# A minibinder on the helical face of FliS

The binder covered a mostly helical surface of the flagellar export chaperone FliS from Deefgea, where leucines and aromatic residues lay between polar edges. It was a 93-residue minibinder that faced this surface with its first and third helices.

Target sequence: MSATMKRAMAAYGQQSLDVTVMSASPHQLIVLLFEGAIKAANLAKMHLESKNIPAKAQEISRAIAIIEDGLRLSLDKNTGGELAENLDALYEYITRQFFEANVKNDIEKIENNIKLLTELKESWMSIVPTLSEAQKAPPAHAVQHGKA

Starting binder: MKKMFRKFIKNYRKASKKYKKEIKALPDKGSPEYKKLVKTFKEAEENFKEMKKLMKKYEKNPTNELELNLASISIKIVFKLNGTQFALKYLNS

A model of the two together, with the target as the first chain:
């Protein structure tokens, strides 16, 4: 089991283990992590709007766990250099903003993070638009979230 | 936040300088892949100019809107430089 797959499973929890996660490529696993974090953030926003503070906190904690345990831990900072350092700092910024939003019930910070996570997901998808094209290229993935 | 964005700018300069040298050293500058690489790198340089403008405003008046815009432009720069790095590895392989 790849390091990226293990992190995806930990971030989603054991009960979210399904056929999609087990068959996904390393690139697609990162997309799924972004989607999971965005889903959790949207649920947190909905709960905050309905004044369900415990459910909001639960969803924010899930979003933070996906980012920290899935996305950040999968980064290869030793070989990724300055770009990996900046991406790690962007993830840290997003989790810090979620933490502050959770403490202060700040819906604007949740909305801003959803926008940033969406942009990250779309940017990640555009790097490797097809698996056949990526599999033809001999170089490793440029901004690595660990080895497949 | 100011310290984090200053570090982003420092790291961008390091990566940009490295990739500029590698682009200049490429032997074949006529291929479609080379032209796309140069376009992507130039777009990253344009985004960096915008980031520096945003940073000047943010240092003076750190608003949530400027902070979001700084984070957003940082994402664009990271991925355009990543695309530049990927293309450089492809052209050298």
């Amino acid at each position: 089991m790849s390091a990226t797959m293990k992190r995806a499973m930990a971030a989603y929890g054991q009960q979210s283990l399904d056929v999609t996660v087990m068959s996904a490529s390393p690139h697609q696993l990162i997309v799924l992590l972004f989607e999971g974090a965005i889903k959790a953030a949207n649920l947190a926003k909905m709960h905050l709007e309905s004044k369900n503070i415990p459910a909001k906190a639960q969803e924010i904690s899930r979003a933070i766990a996906i980012i920290e345990d899935g996305l950040r831990l999968s980064l290869d900072k030793n070989t990724g250099g300055e770009l990996a350092e900046n991406l790690d700092a962007l993830y840290e910024y997003i989790t810090r903003q979620f933490f502050e939003a959770n403490v202060k019930n700040d819906i604007e910070k949740i909305e801003n993070n959803i926008k940033l996570l969406t942009e990250l997901k779309e940017s990640w998808m555009s790097i490797v638009p097809t698996l056949s094209e990526a599999q033809k290229a001999p170089p490793a993935h440029a901004v690595q979230h660990g080895k497949a | 936040m100011k310290k984090m964005f200053r570090k982003f700018i420092k790291n961008y300069r390091k990566a940009s300088k490295k990739y500029k040298k590698e682009i200049k050293a490429l032997p074949d500058k006529g291929s479609p892949e080379y032209k796309k690489l140069v376009k992507t790198f130039k777009e990253a340089e344009e985004n960096f100019k915008e980031m520096k403008k945003l940073m000047k405003k943010y240092e003076k008046n750190p608003t949530n809107e400027l902070e979001l815009n700084l984070a957003s432009i940082s994402i664009k720069i990271v991925f355009k430089l990543n695309g530049t790095q990927f293309a450089l590895k492809y052209l050298n392989s």

All structures and outcomes came from prediction, and binding was never measured. Each round edited the binder and compared it with the parent, the best design up to that point.

## Helix 1 and the acidic edge

Round 1 combined K7F and K18M. K7 had grazed target E85 and N86, while K18 had formed a salt bridge with target E82. The pair was expected to reduce affinity. F7 remained marginal and M18 made no lasting contact. Removing two positive charges beside an acidic edge may have hurt, but neither edit was tested alone.

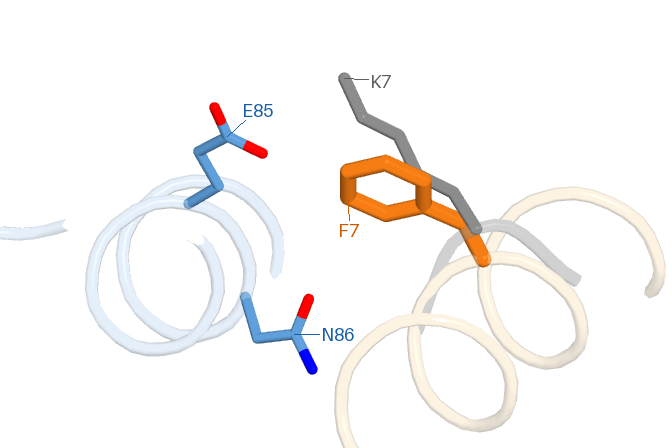
K7F beside target E85 and N86, with the old side chain gray, the new one orange and target residues blue. Dashes in these pictures mark polar contacts in a single prediction; only those that persist from model to model count as bonds in the text.

## Helix 3 and the hydrophobic face

Round 2 introduced A71D, where alanine had rested against target Y93 and L116, and S93R, at a terminus with no regular contact. The variant came out far behind in the prediction. It could not be placed reliably on the target. Burying aspartate against nonpolar side chains was the likelier cause, although the edits were not separated.

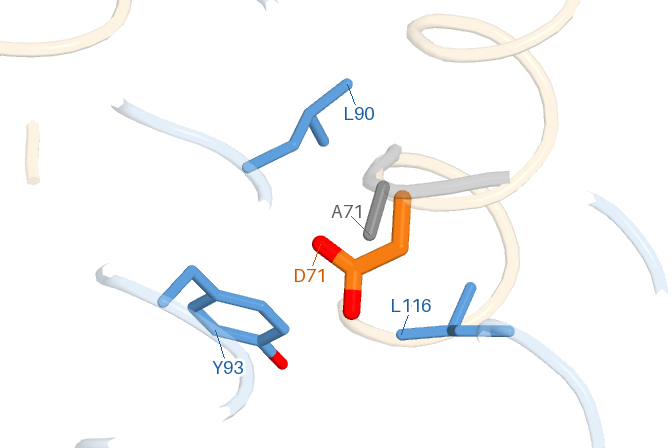
A71D, laid onto the parent's pose, with target L90, Y93 and L116.

In round 3, S72Y replaced a hydrogen-bond partner of target E119, and Q85Y a residue that brushed target L83. This design was expected to be a much weaker binder. Y72 lay against target L116 and E119 without the hydrogen bond, and Y85 reached target P139. Either bulky ring may have disturbed the fit.

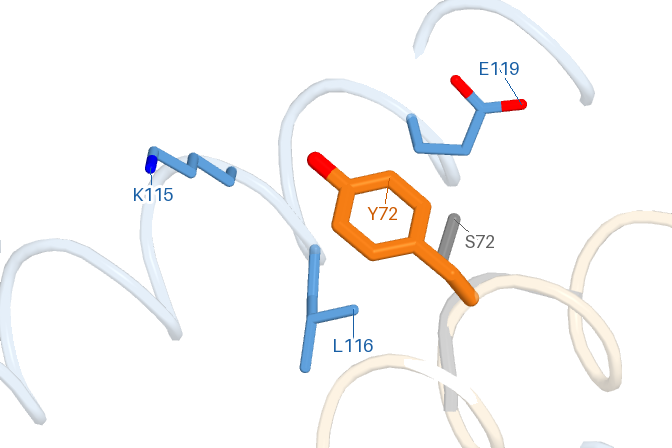
S72Y with target K115, L116 and E119.

Round 4 tested V78P, at a valine in light contact with target L83, N86 and L90. It underperformed heavily in silico. P78 met target N86, but binder F8 lost its backbone hydrogen bond to that residue. Proline lacks the amide hydrogen that a helix needs, and probably distorted helix 3.

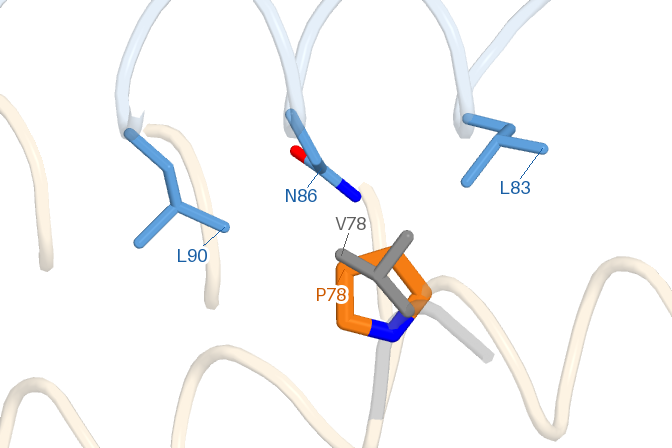
V78P with target L83, N86 and L90.

The edit in round 5 was L68K, where leucine had lain against target N112 and L116. It was expected to reduce affinity sharply. K68 retained only target N112, suggesting that a charged side chain was a poor cover for the nonpolar L116.

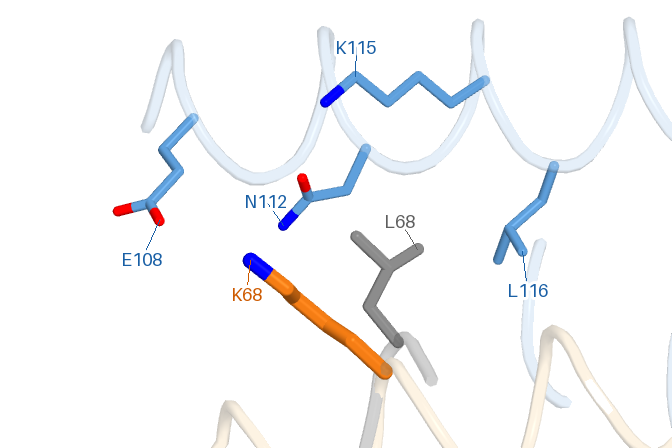
L68K with target E108, N112, K115 and L116.

## The polar edge, the aromatic pocket and the target's tail

Round 6 paired N11T with F79N. N11 had touched target E82 and hydrogen-bonded to target E85 and N86; F79 had nestled among target L120, S123, W124 and I127. The prediction put the variant far behind. T11 lost the hydrogen bonds, and N79 reached only target S123. Either loss could have been costly, since threonine offered no side-chain amide and asparagine could not fill a hydrophobic pocket.

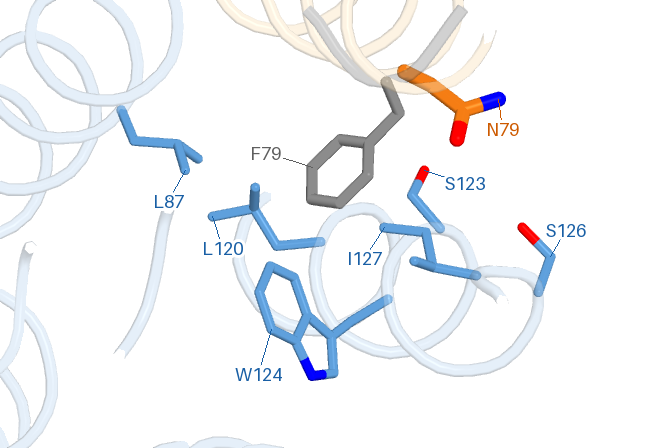
F79N with target L120, S123, W124 and I127.

Round 7 made F86M, at a helix 3 position with no persistent target contact. The design performed about equally in silico. M86 also stayed clear of the target, consistent with a peripheral site.

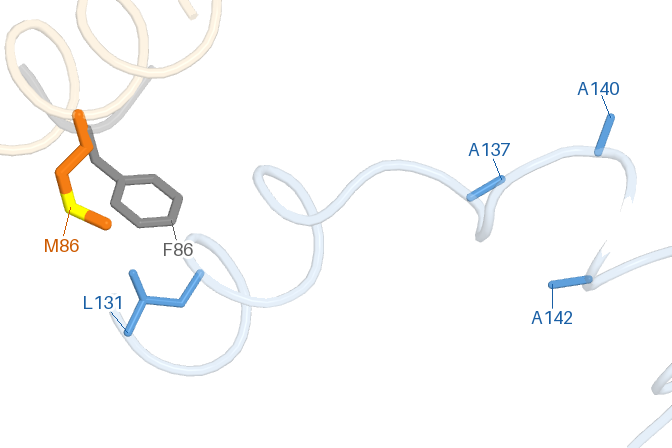
F86M with target L131, A137, A140 and A142.

Round 8 replaced the same unengaged phenylalanine through F86I. Predicted affinity was essentially unchanged. I86 grazed target I127, apparently too lightly to matter.

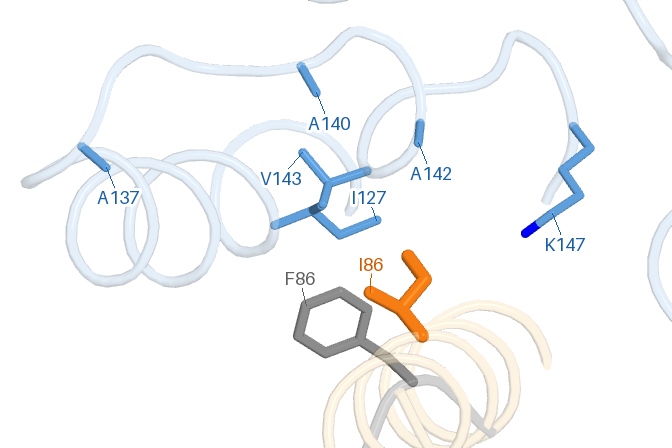
F86I with target I127, A137, A140 and A142.

In round 9, N11Q lengthened the side chain that had hydrogen-bonded to target E85 and N86. A much weaker binder was expected. Q11 only skimmed those residues, and binder F8 lost its backbone hydrogen bond to target N86. Because glutamine kept the amide, the exact reach of asparagine probably mattered.

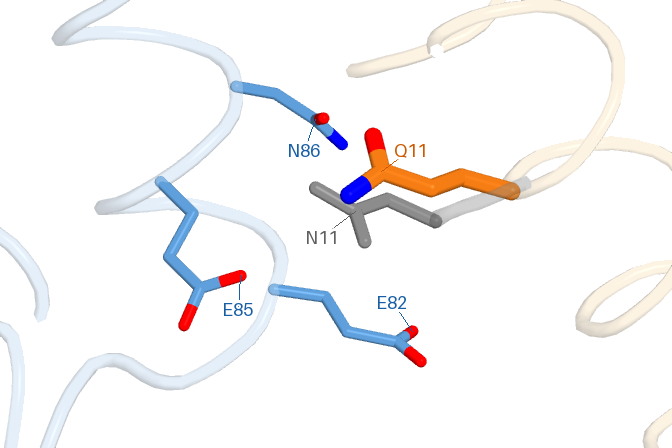
N11Q with target E82, E85 and N86.

## The center and flank of the hydrophobic face

Round 10 tested A71V, at the alanine facing target Y93 and L116. The edit was expected to enhance affinity, and the variant became the parent. V71 kept both partners, while binder Y12 and V78 gained contact with target L83. A modestly larger nonpolar group probably filled the site better, whereas the aspartate tried earlier had brought a charge. The salt bridge from binder K76 to target E119 disappeared, so it seemed dispensable.

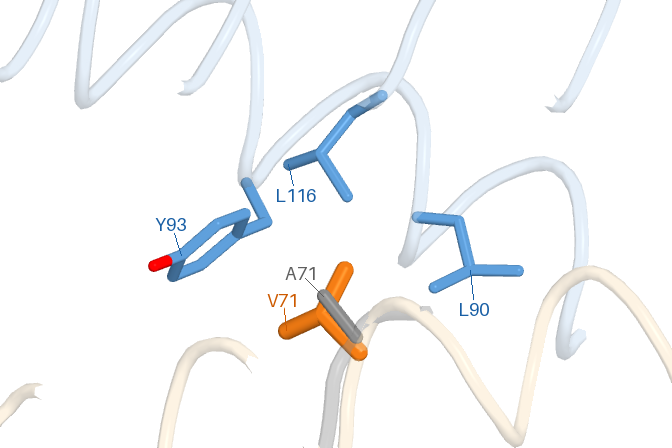
A71V with target L90, Y93 and L116.

Round 11 combined F8M and N82L. F8 had contacted target N86, A89 and L90, with a backbone hydrogen bond to N86; N82 had touched target A140 and hydrogen-bonded to its backbone. The variant outperformed the parent in silico and replaced it, carrying V71, M8 and L82 forward. M8 preserved the phenylalanine's contacts. L82 gave up the hydrogen bond but lay against target L83, I127 and A140, and binder Y19 also met L83. Wider hydrophobic coverage was a plausible explanation, though neither edit could be credited individually.

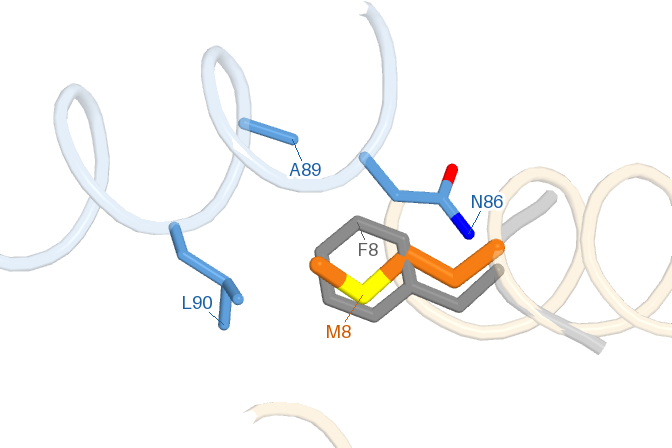
F8M with target N86, A89 and L90.

## The rim of the interface

Round 12 brought K7E, at a lysine loosely adjoining target E85 and N86, and A87N, at an alanine without steady contact. The design came out level in the prediction. E7 brushed target N86 and N87 remained unengaged. The tolerated charge reversal suggested that binder position 7 contributed little.

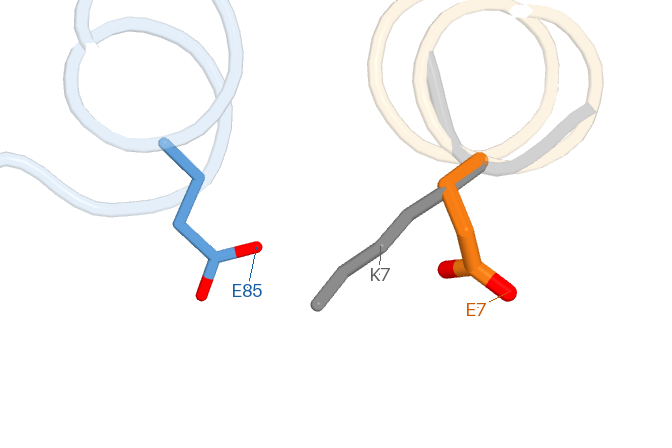
K7E beside target E85.

In round 13, K18N removed the salt-bridge partner of target E82, and Y19W enlarged a ring resting on target L83. No appreciable change in affinity was expected. N18 made no stable contact and W19 only skimmed target L83, which binder A15 now reached. The bridge therefore seemed nonessential in this parent, and was an uncertain explanation for round 1.

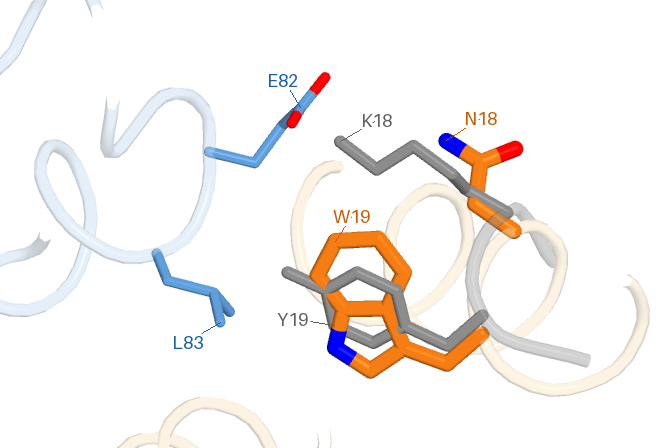
Y19W and K18N with target E82 and L83.

Round 14 made N47E in helix 2 and Y90K in helix 3, where neither residue had consistently touched the target. The variant matched the parent in silico. Binder E47 stayed away, while K90 formed a salt bridge with target E133. Competition from water may have limited the value of this peripheral bridge.

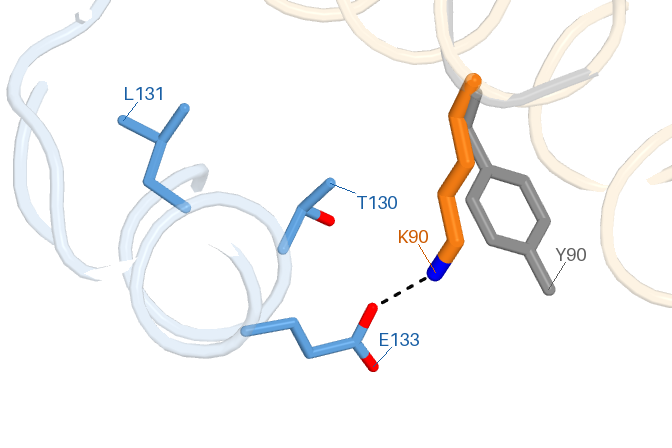
Y90K with target T130, L131 and E133.

Round 15 joined K14Q, at a lysine against target E82, with Y90N, at the unengaged tyrosine. A binder of similar strength was expected. Q14 grazed target E82, and binder N90 grazed target A134 and Q135. Both positions seemed tolerant of polar replacements.

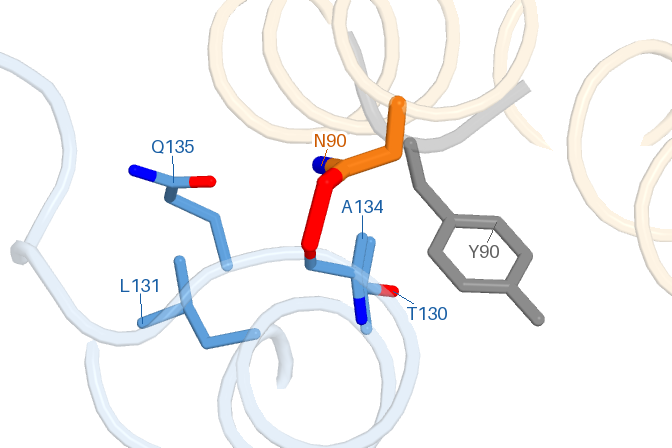
Y90N with target T130, L131, A134 and Q135.

## The leucine patch and adjoining surfaces

Round 16 introduced A15K and I75K. A15 had lightly touched target E82 and L83, and I75 had sat among target L90, L116, E119 and L120. The variant underperformed by a wide margin in silico. K15 formed a salt bridge with target E82 while binder K18 lost its own, and K75 lost contact with target L90 and L116. A charge amid the leucines was the probable cause, although crowding by K15 could not be excluded.

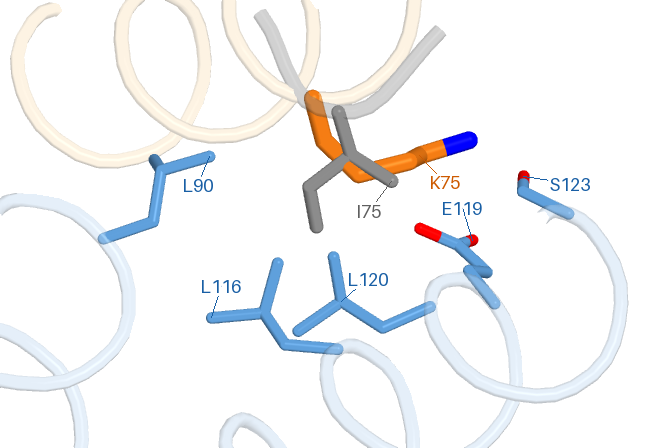
I75K with target L90, L116, E119, L120 and S123.

Round 17 tested F86V, where phenylalanine in this parent touched target P139. The prediction placed the two designs about even. V86 merely brushed target I127. As with methionine and isoleucine, the result suggested that the ring was unnecessary.

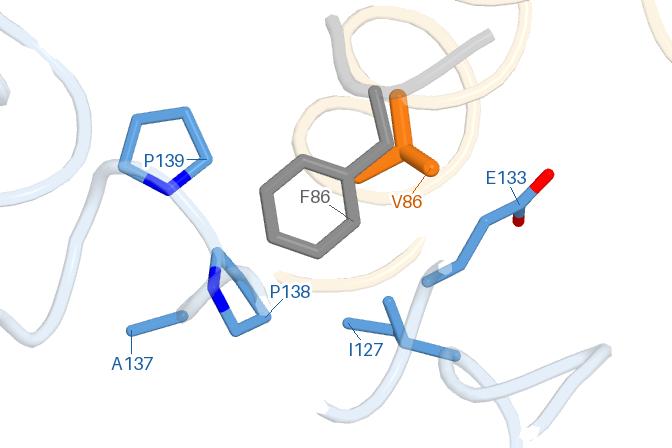
F86V with target I127, E133, A137, P138 and P139.

## The complex and the target's preferences

The best design came from round 11 and carried F8M, A71V and N82L. It outperformed the starting binder in silico, with a confidently modelled interface.

Final binder: MKKMFRKMIKNYRKASKKYKKEIKALPDKGSPEYKKLVKTFKEAEENFKEMKKLMKKYEKNPTNELELNLVSISIKIVFKLLGTQFALKYLNS

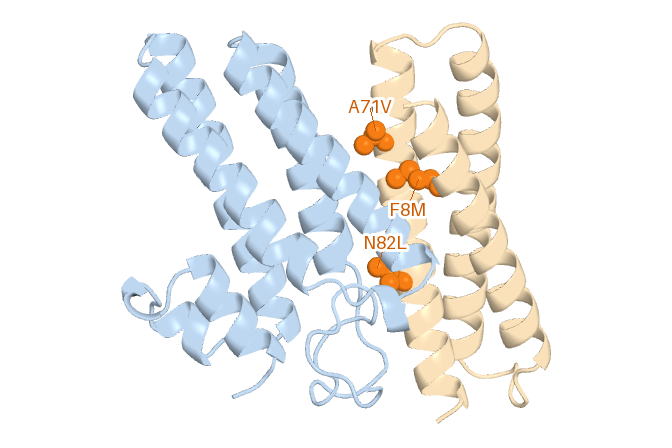
The final complex, with the target pale blue, the binder pale orange and side chains differing from the start as orange spheres.

The predictions favored a nonpolar stripe along an intact helix 3. Single edits supported leucine over lysine at binder position 68, valine over alanine at 71 against target Y93 and L116, and valine over proline at 78. Paired edits gave less direct support for I75 among the target's leucines, F79 beside target W124, a small hydrogen-bonding S72 near target E119, and M8 together with L82. On helix 1, the predictions favored asparagine at position 11, facing target E85 and N86; even glutamine was a poor substitute.

Binder positions 7, 14, 18, 19, 47, 86, 87 and 90 accepted at least some replacements, and gaining or losing a rim salt bridge did not reliably change the outcome. The features to avoid, as modelled, were charges on the hydrophobic face, proline within helix 3 and edits that broke the hydrogen bonds around target N86.